Designing a minibinder against an AMIN domain-containing protein

A lone tryptophan lay among leucines and a proline at this site on the target, an AMIN domain-containing protein from unclassified Synechococcales. Every structure and binding outcome described here was computed, and none was measured.

Target sequence: MAITAMQLKRSVVSLLGAGLLGGTLAALPAQANSVASYSFDPVLNQFSFTTDTDVLPTAQLLTGPTRMVIDLPNIRIQSPRNEVQTNKGQLRAIRLGQFQPNMGRIVLEFAPTYQPKLSDLNLRGLTYKQWVLEMPNTGGR

Starting binder, 66 residues: MREKIEILIAFRSPDNGDPVILRVTFDDDKIRVRYVESGDGSPEMIEEAIRRALRALENARDDDDF

In silico complex, binder last:
């Protein structure tokens, strides 16, 4: 497996054009500012995600159906549709998509029987790249 | 019945640089902002939190099919 994208290296070509900005040596691959990983723990009812760059998310709880919408400024979601069915705990689906050119979005669709109040939900940043949403336990009330 | 709309806004704390979360609540014509965790918020952070929350509320109407 080549570290580059296949083939060989991006055998930089158009060197002539590259001199425009003086970006001479930096043939390093640009890293996407994306969601690097996410996970859901159905026992603790916790959703976590990490990003390649710092983010200051905004989150809101919507109804019809009950879902948490997390907006991620300056984050790209590579796939236009990225959905994972969890069907475990109180979370039914995790969706990621590009809401605007400079705003990624994660939607956590809850089970129809899960009716949390936002005051029961706790969003915490462990770092600016590691975020956790804590929700009431599935055996909760 | 009318339901409250609540939005969590993440900030970079100006005091210690840690992530902090403010909760903005729209209840009828009232807007309330409070920290989710015990901690101090500056007036500038509160004002910005309200502005971001209004933007998020506006955006949610456009993308409720996610």
């Amino acid at each position: 497996m080549a570290i580059t994208a296949m083939q060989l290296k991006r055998s930089v070509v158009s060197l002539l054009g590259a001199g425009l900005l003086g970006g001479t040596l930096a043939a390093l691959p640009a890293q996407a500012n994306s969601v690097a990983s996410y996970s859901f723990d159905p026992v603790l009812n916790q959703f976590s995600f990490t990003t390649d760059t710092d983010v200051l998310p905004t989150a809101q709880l919507l109804t019809g159906p009950t879902r948490m919408v997390i907006d991620l400024p300056n984050i790209r979601i590579q796939s236009p549709r990225n959905e994972v069915q969890t069907n475990k705990g109180q979370l039914r689906a995790i969706r990621l998509g590009q809401f605007q050119p400079n705003m990624g979005r994660i939607v956590l669709e809850f089970a129809p029987t899960y009716q949390p109040k936002l005051s029961d939900l706790n969003l915490r940043g462990l770092t600016y790249k590691q975020w956790v949403l804590e929700m009431p336990n599935t055996g909760g009330r | 019945m009318r339901e409250k709309i609540e939005i969590l806004i993440a900030f970079r704390s100006p005091d210690n640089g840690d992530p902090v979360i403010l909760r903005v609540t729209f209840d009828d014509d009232k807007i309330r902002v409070r920290y989710v965790e015990s901690g101090d918020g500056s007036p500038e952070m509160i004002e910005e939190a309200i502005r971001r929350a209004l933007r998020a509320l506006e955006n949610a109407r456009d993308d409720d099919d996610f």

That tryptophan, target Trp131, met Ala10 and Pro19 of the binder. The binder's first strand paired with the target backbone at Pro57 and Ala59, the following loop lay against target Tyr128, and the helix and tail reached toward target Leu62, Phe99 and Arg105. All mutations were in the binder, each made on the running best, initially the starting design.

1. Asn59→Val replaced a helix residue that rested on target Phe99. The predicted binding call was no change, and the mutation was dropped. Valine kept that contact, suggesting that the ring accepted either a polar or a greasy neighbour, while contacts with target Leu62 and Leu123 slipped elsewhere.

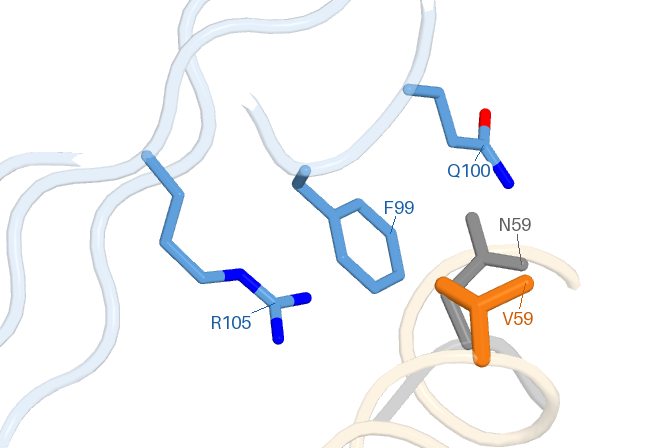
Asn59→Val near target Phe99, Gln100 and Arg105, with the old side chain gray, the new one orange and target residues blue. Dashes in these pictures mark polar contacts in a single prediction; the description keeps to bonds found in a majority of the models.

2. Arg52→Val and Ala60→Val altered two helix residues, one hydrogen-bonded to the backbone of target Leu56, the other touching target Leu62. Modelled binding held, and neither was kept. Val52 only grazed target Thr58, while Val60 met both Gln60 and Leu62 of the target. Either the lost bond mattered little or the extra packing offset it.

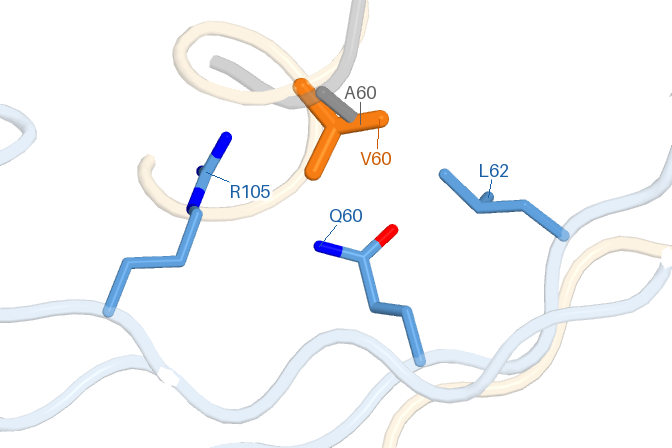
Ala60→Val beside target Gln60, Leu62 and Arg105.

3. Asp63→Asn neutralized a tail residue that formed a salt bridge with target Arg105. Affinity was estimated to be close to that of the running best, which stayed. The asparagine settled against target Phe99 instead, so the ion pair was probably dispensable.

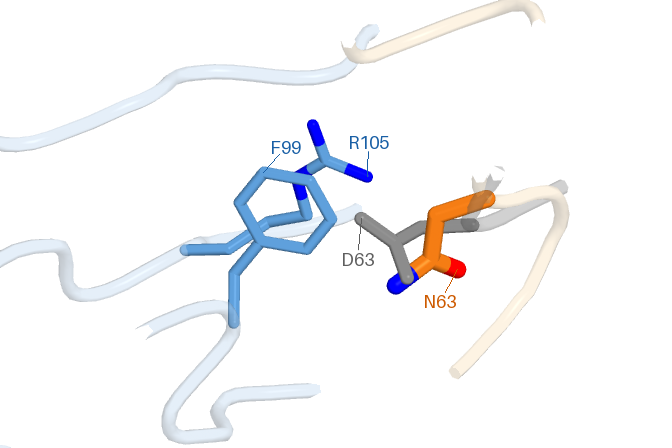
Asp63→Asn with target Phe99 and Arg105.

4. Glu37→Met changed a third-strand residue that brushed target Arg124, and Phe66→Glu removed the terminal ring lying on target Gly97, Arg105 and Val107. The computed call was no change, and the starting design remained. Neither new side chain found a lasting partner, and the contacts did not explain why losing the ring cost so little.

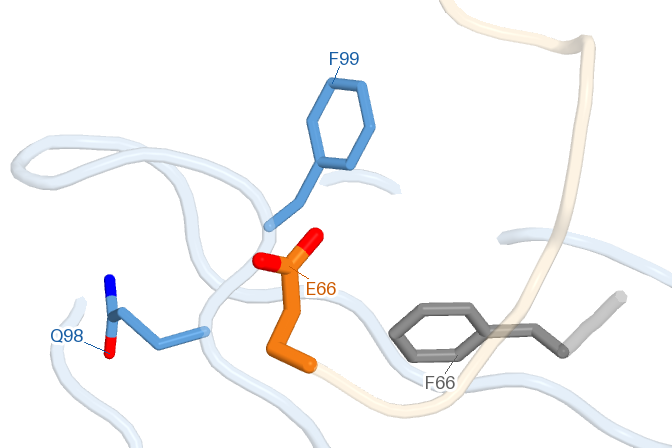
Phe66→Glu near target Gln98 and Phe99, with the old binder laid onto the new pose.

5. Glu37→Gln exchanged the acid skimming target Arg124 for its amide. Predicted binding improved greatly, and this candidate became the running best. Gln37 packed against target Gly125 and hydrogen-bonded to its backbone, plausibly because an amide can donate a hydrogen bond where a carboxylate cannot. Binder Ser13 also gained a bond to target Tyr128, and binder Ile21 reached target Arg124 and Trp131.

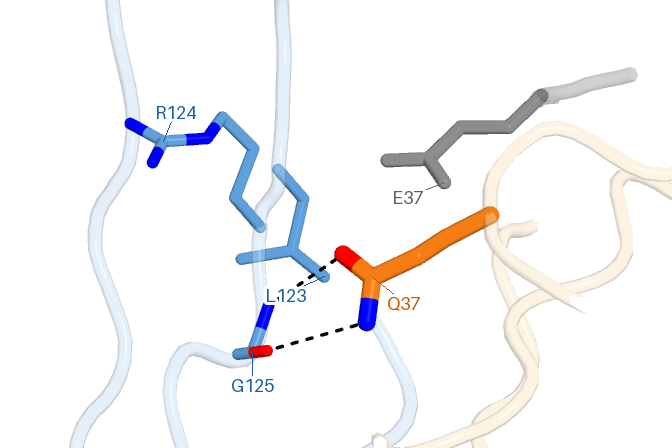
Glu37→Gln alongside target Leu123, Arg124 and Gly125.

6. Glu44→Asp shortened a helix residue with no stable target contact, while Ala60→Ile enlarged the one facing target Leu62. Estimated affinity fell below that of the running best, and both were discarded. Asp44 stayed clear, and Ile60 added target Val69. However, binder Ala56 lost its bond to target Gln60, and binder Asp65 lost a salt bridge to target Arg67 present in the running best. The helix end may have been displaced.

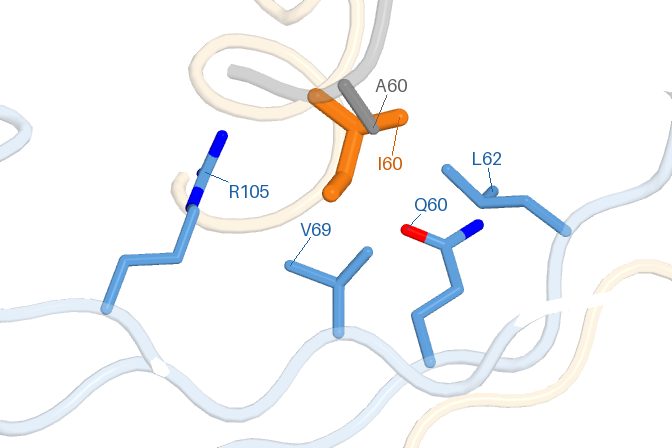
Ala60→Ile among target Gln60, Leu62, Val69 and Arg105.

7. Ala60→Ile came next on its own, again opposite target Leu62. The predicted call was a loss, so alanine stayed. Isoleucine touched target Gln60 and Leu62, but binder Asp65 lost its backbone hydrogen bond to target Arg105. Extra bulk here apparently sufficed to disturb the tail.

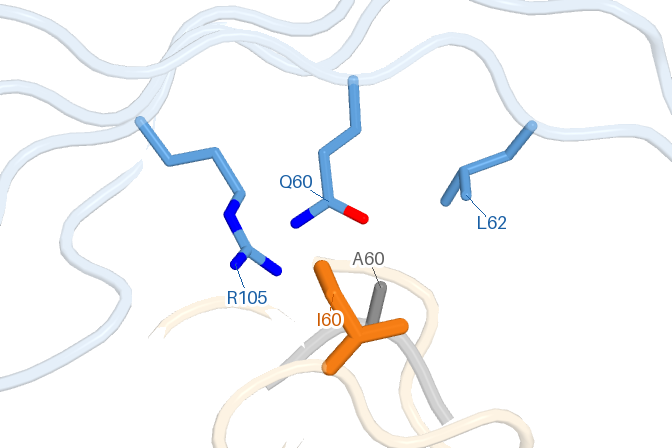
Ala60→Ile with target Gln60, Leu62 and Arg105.

8. Ala60→Leu, facing target Leu62, was paired with Phe66→Tyr, whose original ring now covered target Arg95, Leu96, Gly97, Arg105 and Val107. Modelled binding worsened, and neither was retained. Leu60 added target Gln60, while Tyr66 kept only Arg105 from that patch and made a backbone hydrogen bond with target Arg67. Binder Asp65 again shed contacts. Crowding at position 60 seemed plausible, though the hydroxyl could have contributed.

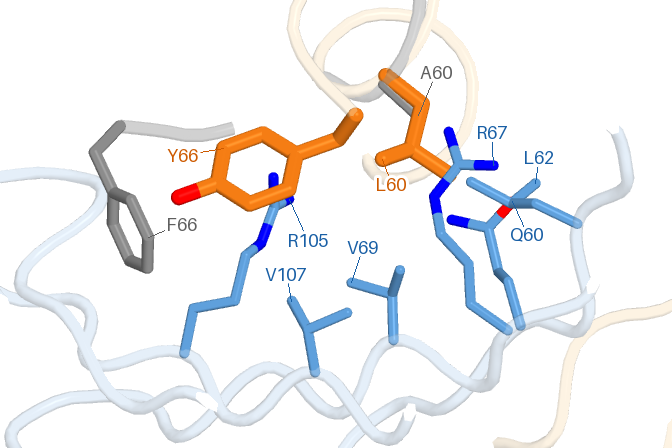
Phe66→Tyr and Ala60→Leu near target Gln60, Leu62, Arg67 and Arg105, with the old binder laid onto the new pose.

9. Gln37→Arg replaced the amide bonded to target Gly125, and Asp65→Glu lengthened the tail acid that engaged target Arg67, Arg105 and Val107. Affinity was estimated to be far lower, and the running best stood. Neither replacement held on to the target, and the contacts that binder Ser13 and Ile21 had gained with Gln37 vanished. Both sites probably depended on side-chain reach, but their shares of the loss could not be separated.

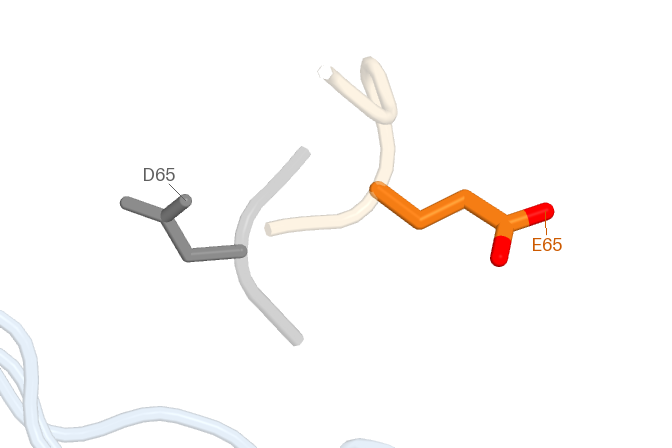
Asp65→Glu, with the old binder laid onto the new pose and no target residue close enough to draw.

10. Ser13→Thr modified a loop residue with a backbone hydrogen bond to target Tyr128, and Ala60→Gln put a long polar group opposite target Leu62. The computed call was a loss, and the pair was dropped. Both positions kept their partners, yet binder Asp65 lost contacts with target Arg67, Arg105 and Val107. This echoed the isoleucine and leucine candidates, pointing to size at position 60 without clearing the threonine.

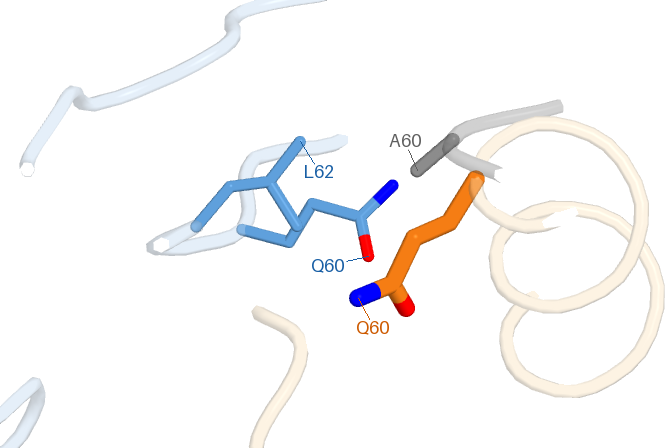
Binder Ala60→Gln beside the target's Gln60 and Leu62.

11. Phe66→Leu removed the aromatic ring from the target patch around Gly97 and Arg105. Predicted binding held, and phenylalanine stayed. Leucine still touched target Arg95, Gly97 and Arg105, though not Leu96 or Val107, so a smaller hydrophobe seemed adequate.

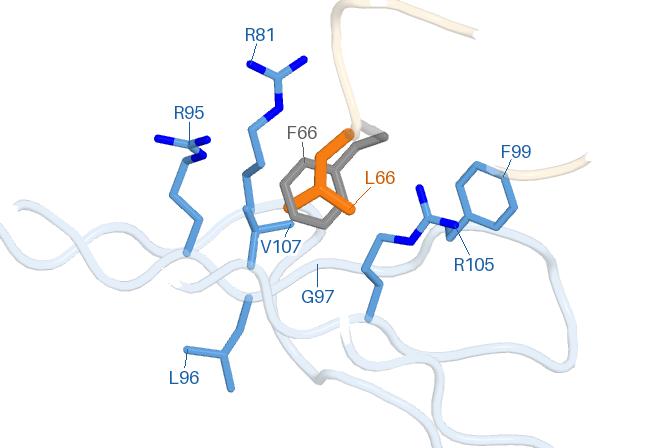
Phe66→Leu against target Arg95, Leu96, Gly97, Arg105 and Val107.

12. Arg52→Lys changed the residue bonded to the backbone of target Leu56, and Phe66→Leu again replaced the ring over target Gly97. Estimated affinity was close to that of the running best, so neither was adopted. Lys52 made no persistent contact, further suggesting that the arginine's bond was optional. Leu66 covered most of the old patch and formed a backbone hydrogen bond with target Arg81.

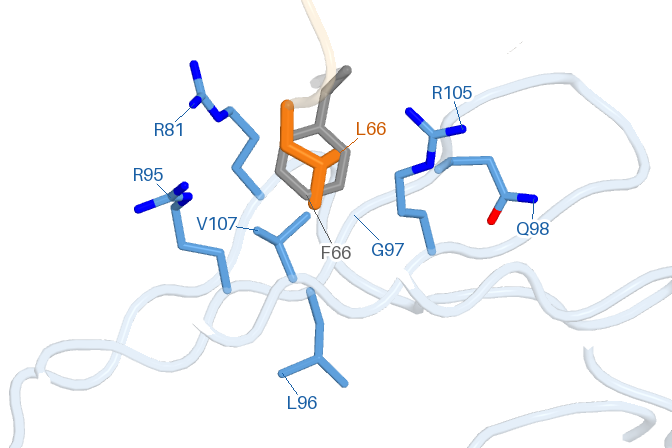
Phe66→Leu with target Arg81, Leu96, Gly97, Arg105 and Val107.

13. Ala10→Val enlarged a first-strand residue that nestled against target Leu56, Pro57 and Trp131 and paired with the Pro57 backbone, while Gln37→Gly deleted the amide at target Gly125. The predicted call was a large loss, and both were discarded. Val10 kept the packing but lost the backbone bond, Gly37 had no steady partner, and binder Ser13, Pro19 and Ile21 each lost a contact. Either mutation could have loosened this region.

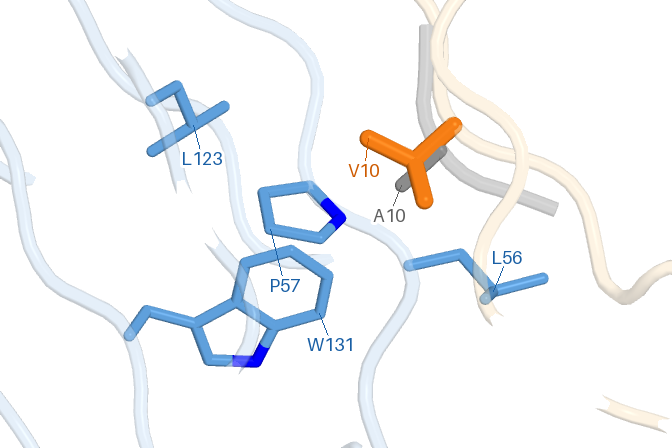
Ala10→Val among target Leu56, Pro57, Leu123 and Trp131.

14. Ile9→Val trimmed a first-strand residue lying on target Thr58, and Ser13→Asp added charge to the loop bonded to target Tyr128. Modelled binding held, leaving the running best in place. Both contacts survived, although binder Gly17 lost its bond to Tyr128. Position 13 bonded through its backbone, which probably explained its tolerance.

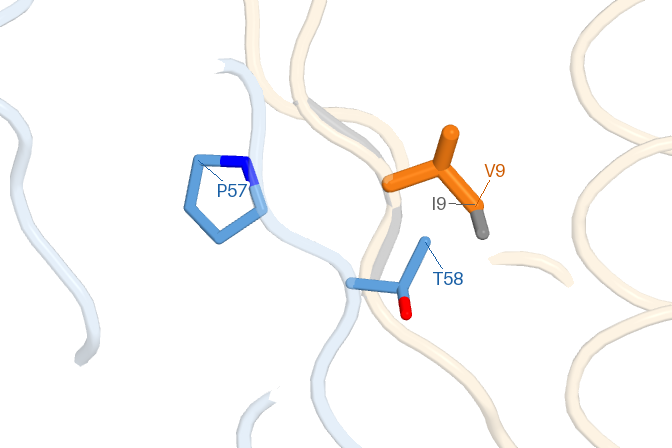
Ile9→Val next to target Pro57 and Thr58.

15. Ala10→Ile alone replaced the methyl group tucked against target Leu56, Pro57 and Trp131. Affinity was estimated to be far lower than that of the running best, and alanine stayed. Like valine, isoleucine touched all three but lost the backbone bond to Pro57. Binder Ile9, Pro19 and Ile21 also gave up contacts, suggesting that a branched side chain wedged the paired strands apart.

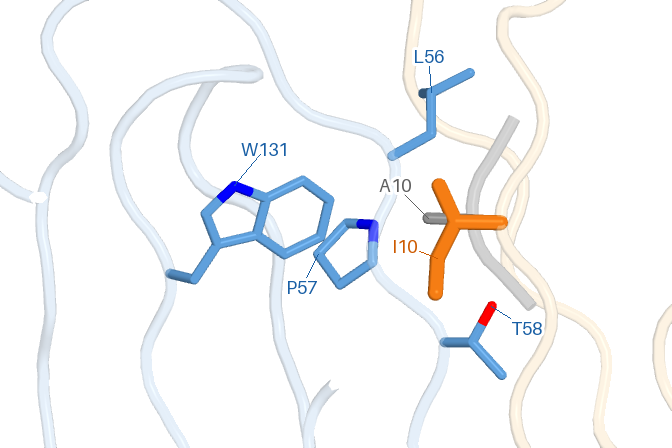
Ala10→Ile against target Leu56, Pro57, Thr58 and Trp131.

16. Phe11→Ser shrank a first-strand residue that only skimmed target Leu56 and Tyr128, and Asp62→Arg reversed a tail charge that grazed target Arg67. The computed call was a gain, and this candidate became the running best. Ser11 remained peripheral, while Arg62 packed on target Phe99, perhaps through a cation–π interaction. Binder Gln37 lost its packing on target Gly125 but kept the hydrogen bond. Neither mutation was tried alone, so the credit belonged to the pair.

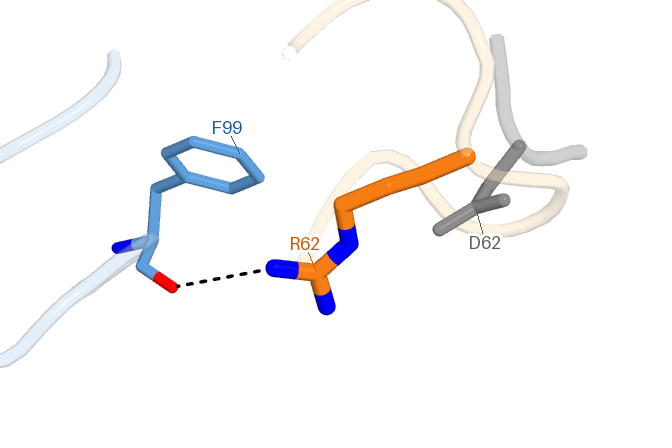
Asp62→Arg beside target Phe99.

The best design overall carried Phe11→Ser, Glu37→Gln and Asp62→Arg. It was predicted to bind far better than the start, with a confidently modelled interface.

Final binder: MREKIEILIASRSPDNGDPVILRVTFDDDKIRVRYVQSGDGSPEMIEEAIRRALRALENARRDDDF

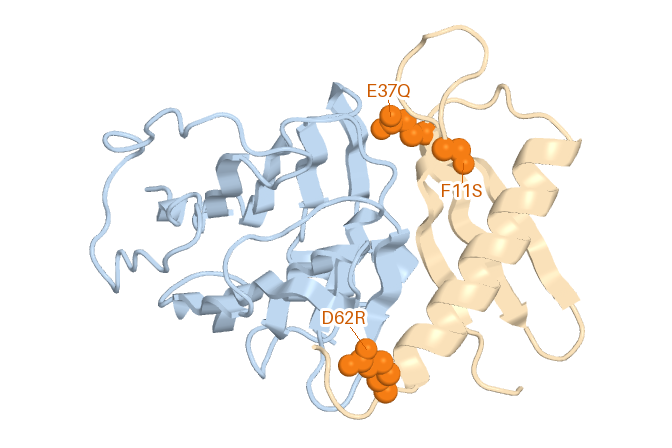
The whole final complex, with the target pale blue, the binder pale orange and side chains that differ from the start as orange spheres.

For this target, the predictions favored close strand pairing through binder Leu8 and Ala10, with position 10 kept small beside target Trp131, and glutamine at 37 to bond with the Gly125 backbone. The best design also kept hydrophobic Pro19 and Ile21 against the tryptophan, and Arg12 paired with target Asp54, though these were never varied.

At the other end, the predictions favored a small residue at binder position 60, aspartate at 65 among the target's arginines, and arginine at 62 against target Phe99, tested only together with Ser11. Phenylalanine and leucine served about equally at 66, and positions 9, 52, 59 and 63 appeared forgiving. The changes to avoid were branched bulk at 10, anything larger than valine at 60, and giving up the amide at 37.